# Shaping a nanobody against BLI1

A glutamate on a helical face of the target draws salt bridges from arginines in the starting nanobody's CDR2 loop. The target is BLI1 (biogenesis of lysosome-related organelles complex 1 subunit) from Bacteroidota.

Target sequence: MSYNKEKISQAISECVAWLTSLNLLKDESNELKNTLSEVLDNNTTDRALIAEAENFHNLIIERDEYIKDIAIDVKRLEKKIKEFPSKNIDRHWQKQQQKLRNEMIYLEKDFAKMREDFYRKFLRTG

Starting nanobody: QVQLQESGGGLVQAGGSLRLSCTTSGLTFSLYAISWFRQAPGEEREFVGAIRIFRGSADYADSVKGRFTISRDNAKNTFYLQMNSLKTEDTAVYYCAAARSPFYGDVDFVAYWGQGTQVTVSS

Predicted structure:
């Protein structure tokens, strides 16, 4: 398959779209943390609720770290793609892009599931 | 400081089983996959299998699917490679590695290597 300017531009645009999506997930994560803090402030004696809130906090922290890690990989890929025509870059960046595409799909589904479980547990009752 | 240490290698008869261990320290688990590679004399390192810590999923090279299984202990600092139905072709030095999770099978994305443990399968 020959590379051309249009395909390179499309690949860069996809990386930029992923970074935008990752930033939106980060913002949403912060909103969930704020909501969780409010739940804890209003229910300081309910041991079961506190334990469940701590569990969700850990789930959110794990996703925050993974979002940050994937953003690093997307930025590195974007740089490789931008350098491709002039720097003799390894053509395997297309395989890397496919792996990140699959990872982004998984992350968005996983985050949506966690968000749904969060609302079901904490906002349905309040 | 991140450290990976393999153990459990040795000599085993064809058809037999062996379990390798990879003890980890200093690793931020959610950012990595724990991958196993192997290297026979005169050959390049070959992907065997990996567990992606965040996703919890494992993947295996076609040559070992159904015979090898990766698992994690309750303390979550040791990972195992269970090798069943061993063949003489499985003889190699086995390495555990911490790789960036999306790229668990690519040596270029390995951040940390263990020192390796020898597995020898005799006929």
């Amino acid at each position: 398959m020959s590379y051309n300017k249009e395909k390179i531009s499309q690949a860069i645009s996809e990386c930029v779209a992923w970074l935008t999506s990752l930033n939106l997930l980060k913002d949403e994560s912060n909103e969930l943390k704020n909501t969780l803090s409010e739940v804890l402030d209003n229910n300081t004696t309910d041991r079961a609720l506190i334990a469940e809130a701590e569990n969700f906090h850990n789930l959110i922290i794990e996703r925050d770290e993974y979002i940050k890690d994937i953003a690093i990989d997307v930025k590195r890929l974007e740089k490789k793609i931008k350098e491709f025509p002039s720097k003799n870059i390894d053509r395997h960046w297309q395989k890397q892009q496919q792996k990140l595409r699959n990872e982004m799909i998984y992350l968005e589904k996983d985050f949506a599931k966690m968000r749904e479980d969060f609302y079901r547990k904490f906002l349905r009752t309040g | 400081q991140v450290q990976l240490q393999e153990s459990g290698g040795g000599l085993v008869q064809a058809g037999g089983s062996l379990r390798l261990s990879c003890t980890t320290s200093g690793l931020t688990f959610s950012l990595y996959a724990i991958s196993w590679f192997r290297q026979a004399p005169g050959e390049e390192r070959e992907f065997v299998g990996a567990i992606r810590i965040f996703r919890g999923s494992a993947d295996y090279a076609d040559s070992v699917k159904g015979r090898f299984t990766i698992s994690r202990d309750n303390a979550k600092n040791t990972f195992y490679l269970q090798m069943n139905s061993l063949k003489t072709e499985d003889t190699a030095v086995y390495y555990c590695a911490a790789a960036r999770s999306p790229f668990y099978g690519d040596v270029d994305f390995v951040a940390y290597w263990g020192q390796g443990t020898q597995v020898t399968v005799s006929s």

All structures and outcomes here are predictions, untested by experiment. Numbering is sequential along each chain, not by antibody convention. Each candidate carries replacements in the nanobody and is compared with the working design, the best so far, which changes only when bettered.

## Phe54Ile, Arg55Lys, Arg100Lys

What happens when a ring becomes a branched chain and arginines become lysines? The candidate is a much poorer predicted binder.

Originally, Phe54 lies against target Glu62, Arg63, Tyr66, Tyr106 and Asp110. Arg55 pairs with target Glu103, and Arg100 with target Asp69 and Asp73. The candidate cannot be placed reliably, so the cause is unclear.

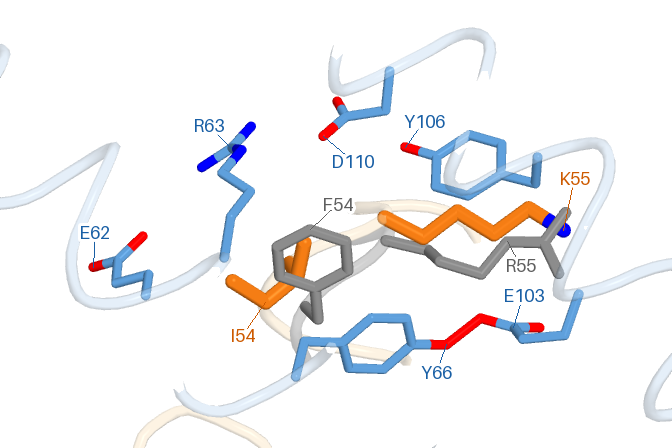
Phe54Ile and Arg55Lys near target Tyr66, Glu103 and Tyr106, with old side chains gray, new ones orange and target residues blue. These views use one predicted model apiece and draw its polar contacts as dashes; the text counts only contacts that most of the models share.

## Pro102Val, Asp106Glu

How does CDR3 fare with valine for proline and a longer acid? The calculation favors it, and both replacements enter the working design.

Val102 keeps proline's contacts with target Leu100 and Glu103 and adds a backbone hydrogen bond to target Asp73, plausibly through the amide hydrogen that proline lacks. Where Asp106 had no lasting partner, Glu106 hydrogen-bonds to target His92 and Gln96. Binder Tyr32 and Ser101 also gain hydrogen bonds. Either replacement could account for the improvement.

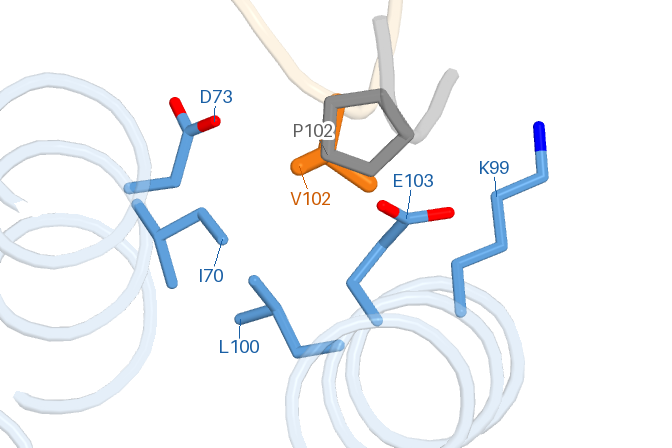
Pro102Val among target Ile70, Asp73, Lys99, Leu100 and Glu103.

## Ser30Ala, Phe103Arg

What if a charge replaces a CDR3 ring while CDR1 drops a hydroxyl? A much weaker binder is expected.

Ser30 only grazes target Glu65, whereas Phe103 nestles among target Asp73, Gln96, Lys99 and Leu100. No dependable pose emerges, but arginine probably suits a space beside leucine and a positive lysine poorly.

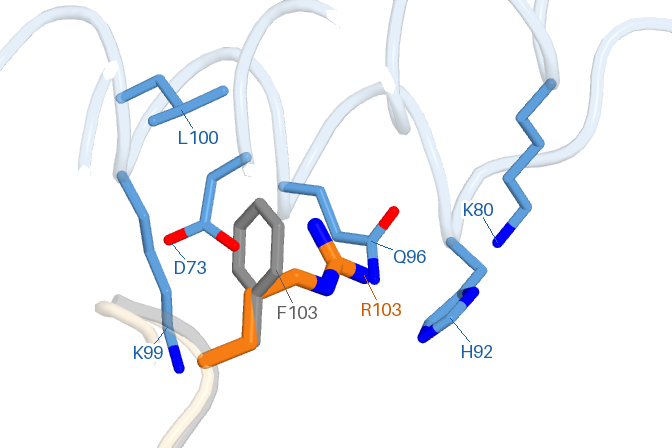
Phe103Arg, laid onto the earlier design's pose, near target Asp73, Gln96, Lys99 and Leu100.

## Arg100Lys, Val102Ile, Phe103Tyr

Can close chemical relatives stand in along CDR3? This set is strongly disfavored by the calculation.

Arg100 now only brushes target Asp69, while Val102 and Phe103 both rest on target Lys99 and Leu100. An extra methyl or hydroxyl might crowd that patch, though there is no trustworthy pose to confirm it.

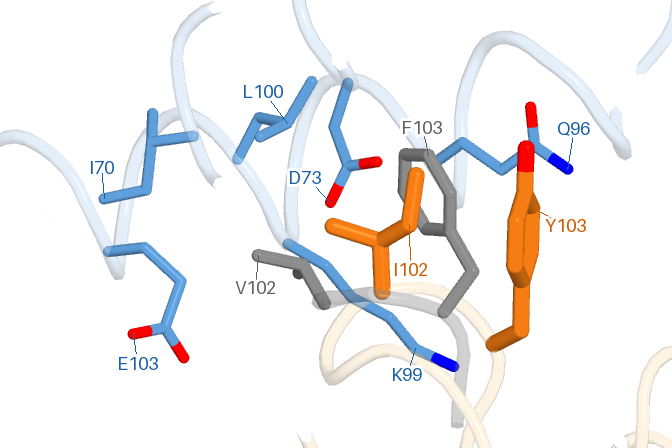
Val102Ile and Phe103Tyr beside target Asp73, Lys99 and Leu100.

## Arg100Ser, Ser101Lys, Phe109Trp

What comes of moving a charge along CDR3 and enlarging a ring? The result is a far poorer predicted binder.

Ser100 takes over Ser101's hydrogen bond to target Asp73, and Lys101 meets target Tyr66 and Asp69. Trp109 covers target Asp73, Arg76 and Lys80, where Phe109 made little contact. However, Val102 loses its backbone hydrogen bond, and Tyr32 its contact with target Tyr66 and bond to target Glu103. These losses may outweigh the new packing.

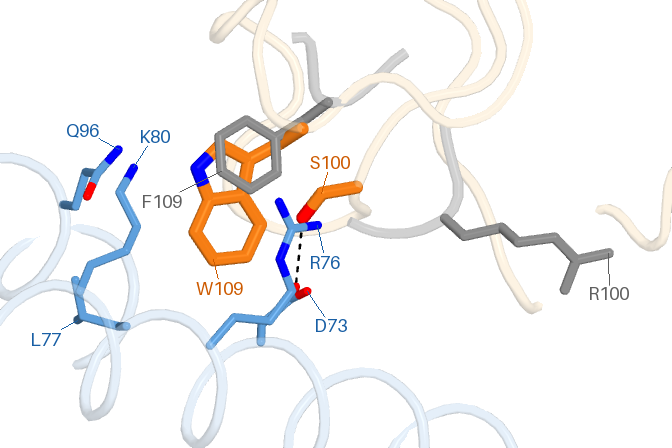
Phe109Trp and Arg100Ser near target Asp73, Arg76 and Lys80.

## Arg55Asn, Phe109Ser

How do smaller polar side chains do here? The candidate is expected to be a weaker binder.

Ser109 hydrogen-bonds to target Arg76, but Asn55 loses arginine's salt bridge to target Glu103 and its contact with target Tyr106. The nanobody shifts, and Tyr32's hydrogen bond goes too. Neutral asparagine is probably too short to hold this part of the interface.

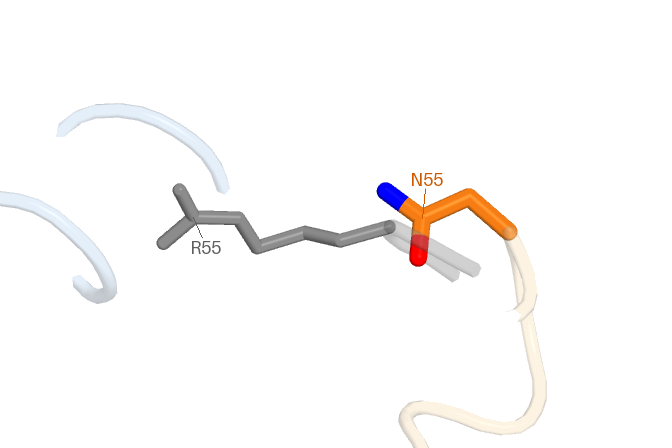
Arg55Asn, with the old binder laid onto the new pose and no target residue close enough to draw.

## Phe54Arg, Gly105Asp, Phe109Tyr

What do added charges and a hydroxyl bring? They give a better predicted binder, and all three replacements are carried forward.

Arg54 gives up much of phenylalanine's packing but stays on target Tyr66 and forms a salt bridge with target Asp110, despite the like charge of target Arg63 nearby. Asp105 pairs with target Lys99, where glycine had no steady partner. Tyr109 turns glancing contacts into packing on target Arg76 and a hydrogen bond to target Gln96. Together these gains seem to outweigh the loss of binder Arg52's salt bridge to target Glu103.

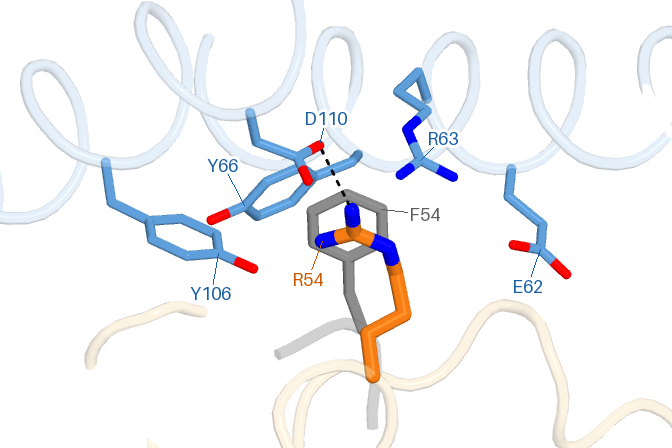
Phe54Arg among target Arg63, Tyr66, Tyr106 and Asp110.

## Phe29Ser, Arg52Ile

Do these CDR1 and CDR2 replacements make a difference? Predicted binding is about the same, so neither is kept.

Ser29 picks up a contact with target Glu62. Arg52 has already lost its partner and Ile52 finds none, which may explain the tolerance.

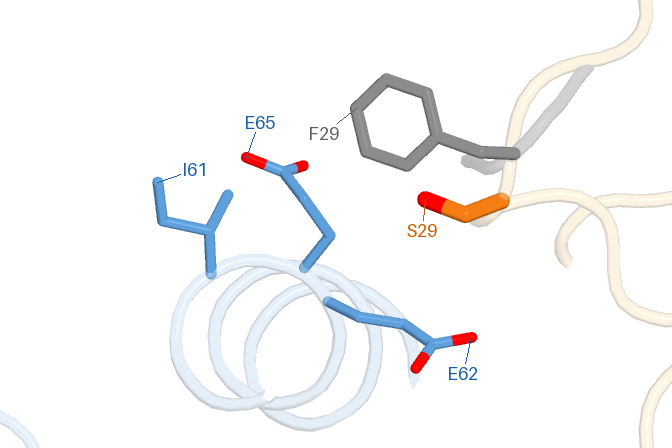
Phe29Ser near target Ile61, Glu62 and Glu65.

## Tyr32Trp, Arg54Pro

What about a larger ring in CDR1 and a proline in CDR2? The calculation heavily disfavors the pair.

Tyr32 lies against target Tyr66 and hydrogen-bonds to target Glu103; Trp32 does neither. Pro54 touches target Tyr106 but cannot form arginine's salt bridge. The pose shifts and Phe103 leaves target Lys99 and Leu100, suggesting that the disruption spreads to CDR3.

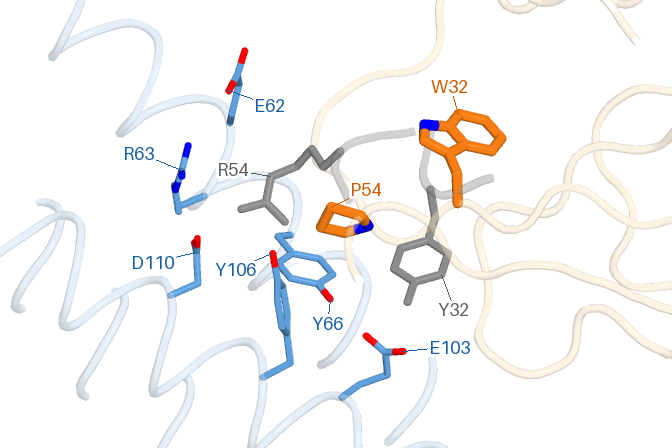
Arg54Pro and Tyr32Trp near target Tyr66, Glu103, Tyr106 and Asp110.

## Leu31Met, Arg55Lys, Asp108Glu

How does a set that preserves every charge perform? It is expected to be a far weaker binder.

Met31 gains contact with target Tyr66 while Arg54 loses it. Lys55 only skims target Glu103, without the salt bridge, and Glu108 drops aspartate's faint contact with target Arg76. A loosened CDR2 is a plausible cause.

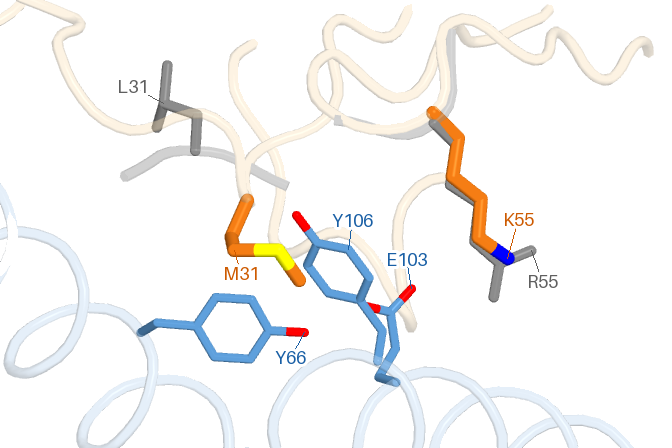
Arg55Lys and Leu31Met near target Tyr66, Glu103 and Tyr106, with the old binder laid onto the new pose.

## Arg55His, Glu106Leu

What follows when histidine and leucine replace charged residues? The candidate is a poorer predicted binder.

Neither newcomer holds a target contact, and the nanobody moves. Losing the salt bridge to target Glu103 and the hydrogen bonds to target His92 and Gln96 probably explains the decline.

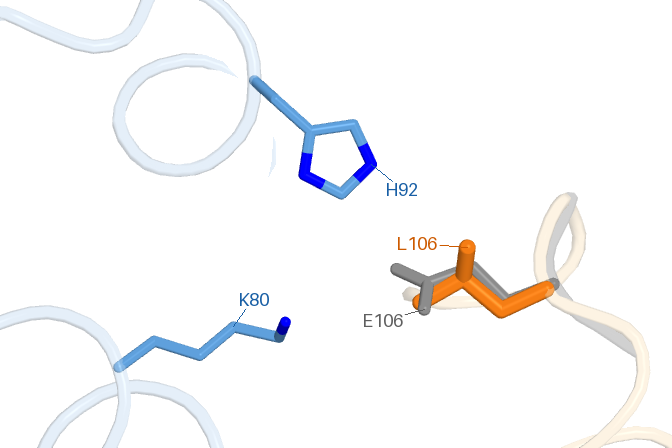
Glu106Leu near target Lys80 and His92, with the old binder laid onto the new pose.

## Leu31Met, Arg55Lys, Ala58Thr

What if the methionine and lysine come with a threonine instead? This combination is disfavored by the calculation.

Here Lys55 keeps arginine's contacts with target Glu103 and Tyr106, and binder positions 31 and 58 have no steady partner before or after. The contacts do not explain the result.

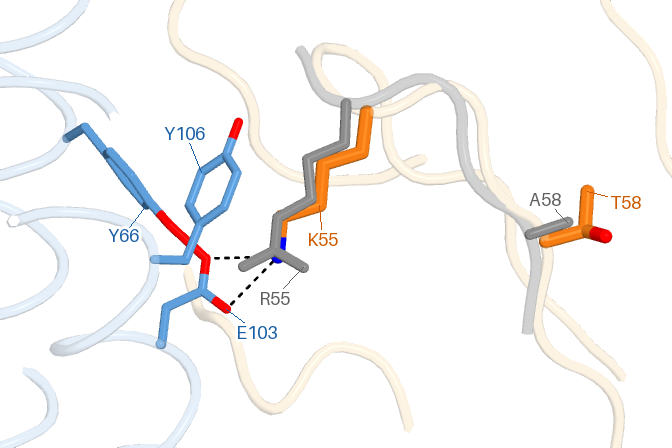
Arg55Lys and Ala58Thr with target Tyr66, Glu103 and Tyr106.

## Arg54Ile, Glu106Asp

How do a nonpolar CDR2 residue and a shorter CDR3 acid combine? A weaker binder is predicted.

Ile54 rests on target Glu62 and Tyr66 but cannot pair with target Asp110, and Asp106 no longer engages target His92 or Gln96. Either polar loss could be responsible.

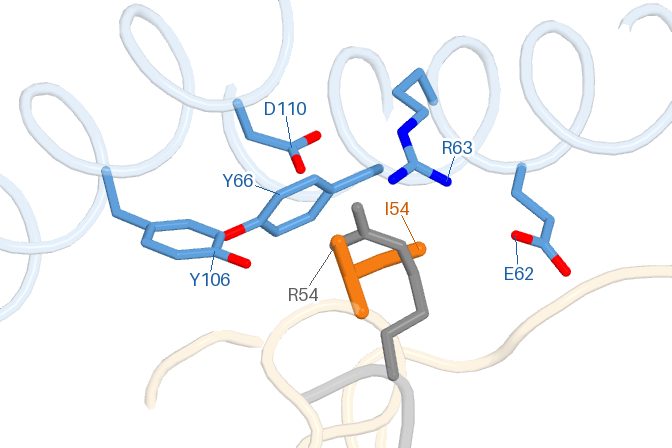
Arg54Ile among target Glu62, Tyr66 and Asp110.

## Thr28Ile, Arg55Lys, Ala99Ser

How does lysine fare alongside changes in CDR1 and CDR3? The prediction is essentially unchanged, and the working design stays.

Binder positions 28 and 99 make no lasting contact either way, while Lys55 retains the salt bridge to target Glu103 and packing on target Tyr106. Lysine can apparently serve here, so the earlier declines may depend on its companions.

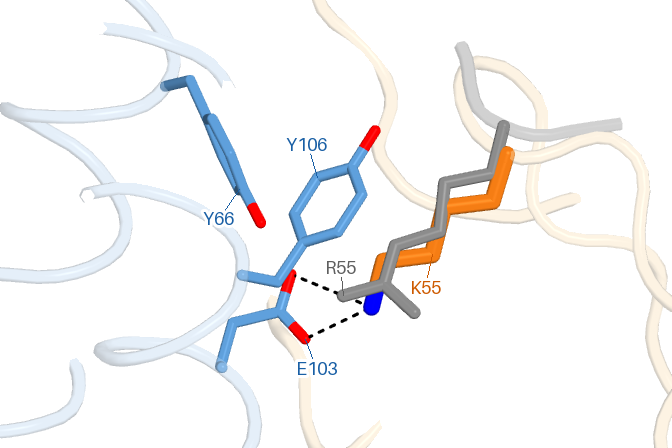
Arg55Lys beside target Tyr66, Glu103 and Tyr106.

## Phe29Ser, Glu106Asp

What does the shorter acid do when paired with serine in CDR1? It yields a poorer predicted binder.

Ser29, like Phe29, has no steady partner. Asp106 keeps the hydrogen bond to target His92 but loses the packing there and the bond to target Gln96. Since Phe29Ser was tolerated in another pairing, the acid's shorter reach is the likelier cause.

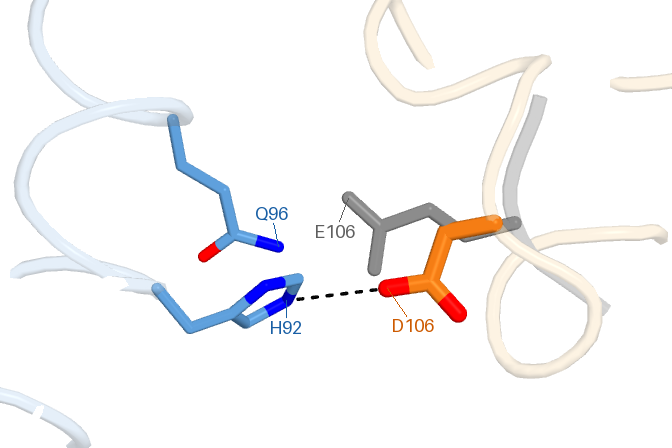
Glu106Asp beside target His92 and Gln96.

## What the predictions favor

The best design carries Phe54Arg, Pro102Val, Gly105Asp, Asp106Glu and Phe109Tyr. Its interface is confidently modelled, and it is expected to be a much stronger binder than the start.

Final nanobody: QVQLQESGGGLVQAGGSLRLSCTTSGLTFSLYAISWFRQAPGEEREFVGAIRIRRGSADYADSVKGRFTISRDNAKNTFYLQMNSLKTEDTAVYYCAAARSVFYDEVDYVAYWGQGTQVTVSS

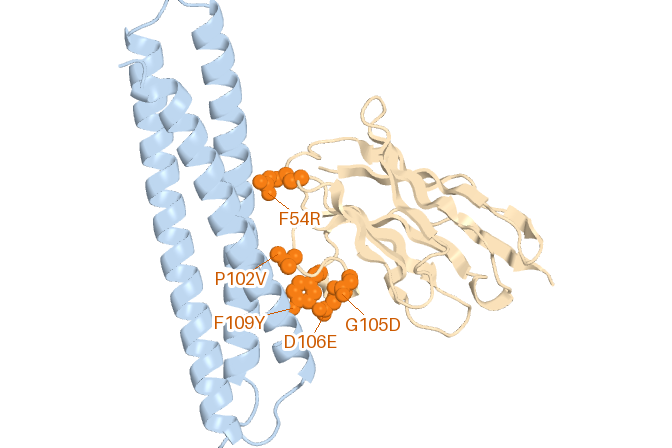
The final complex, with the target pale blue, the binder pale orange and side chains that differ from the start as orange spheres.

At the center, the predictions favor binder Val102 and Phe103 against target Leu100, with Ser101 and the Val102 backbone hydrogen-bonding to target Asp73. On one flank, they favor Tyr32 and a long positive side chain at binder position 55 for target Glu103, plus Arg54 for target Asp110. On the other, they favor Asp105 for target Lys99, the reach of Glu106 for target His92 and Gln96, and Tyr109 for target Arg76 and Gln96.

Because replacements came in groups, these individual preferences are inferences. They argue against added polarity at binder position 103, shorter or uncharged side chains at binder positions 55 and 106, and extra bulk that costs the hydrogen bonds of Tyr32 or Val102.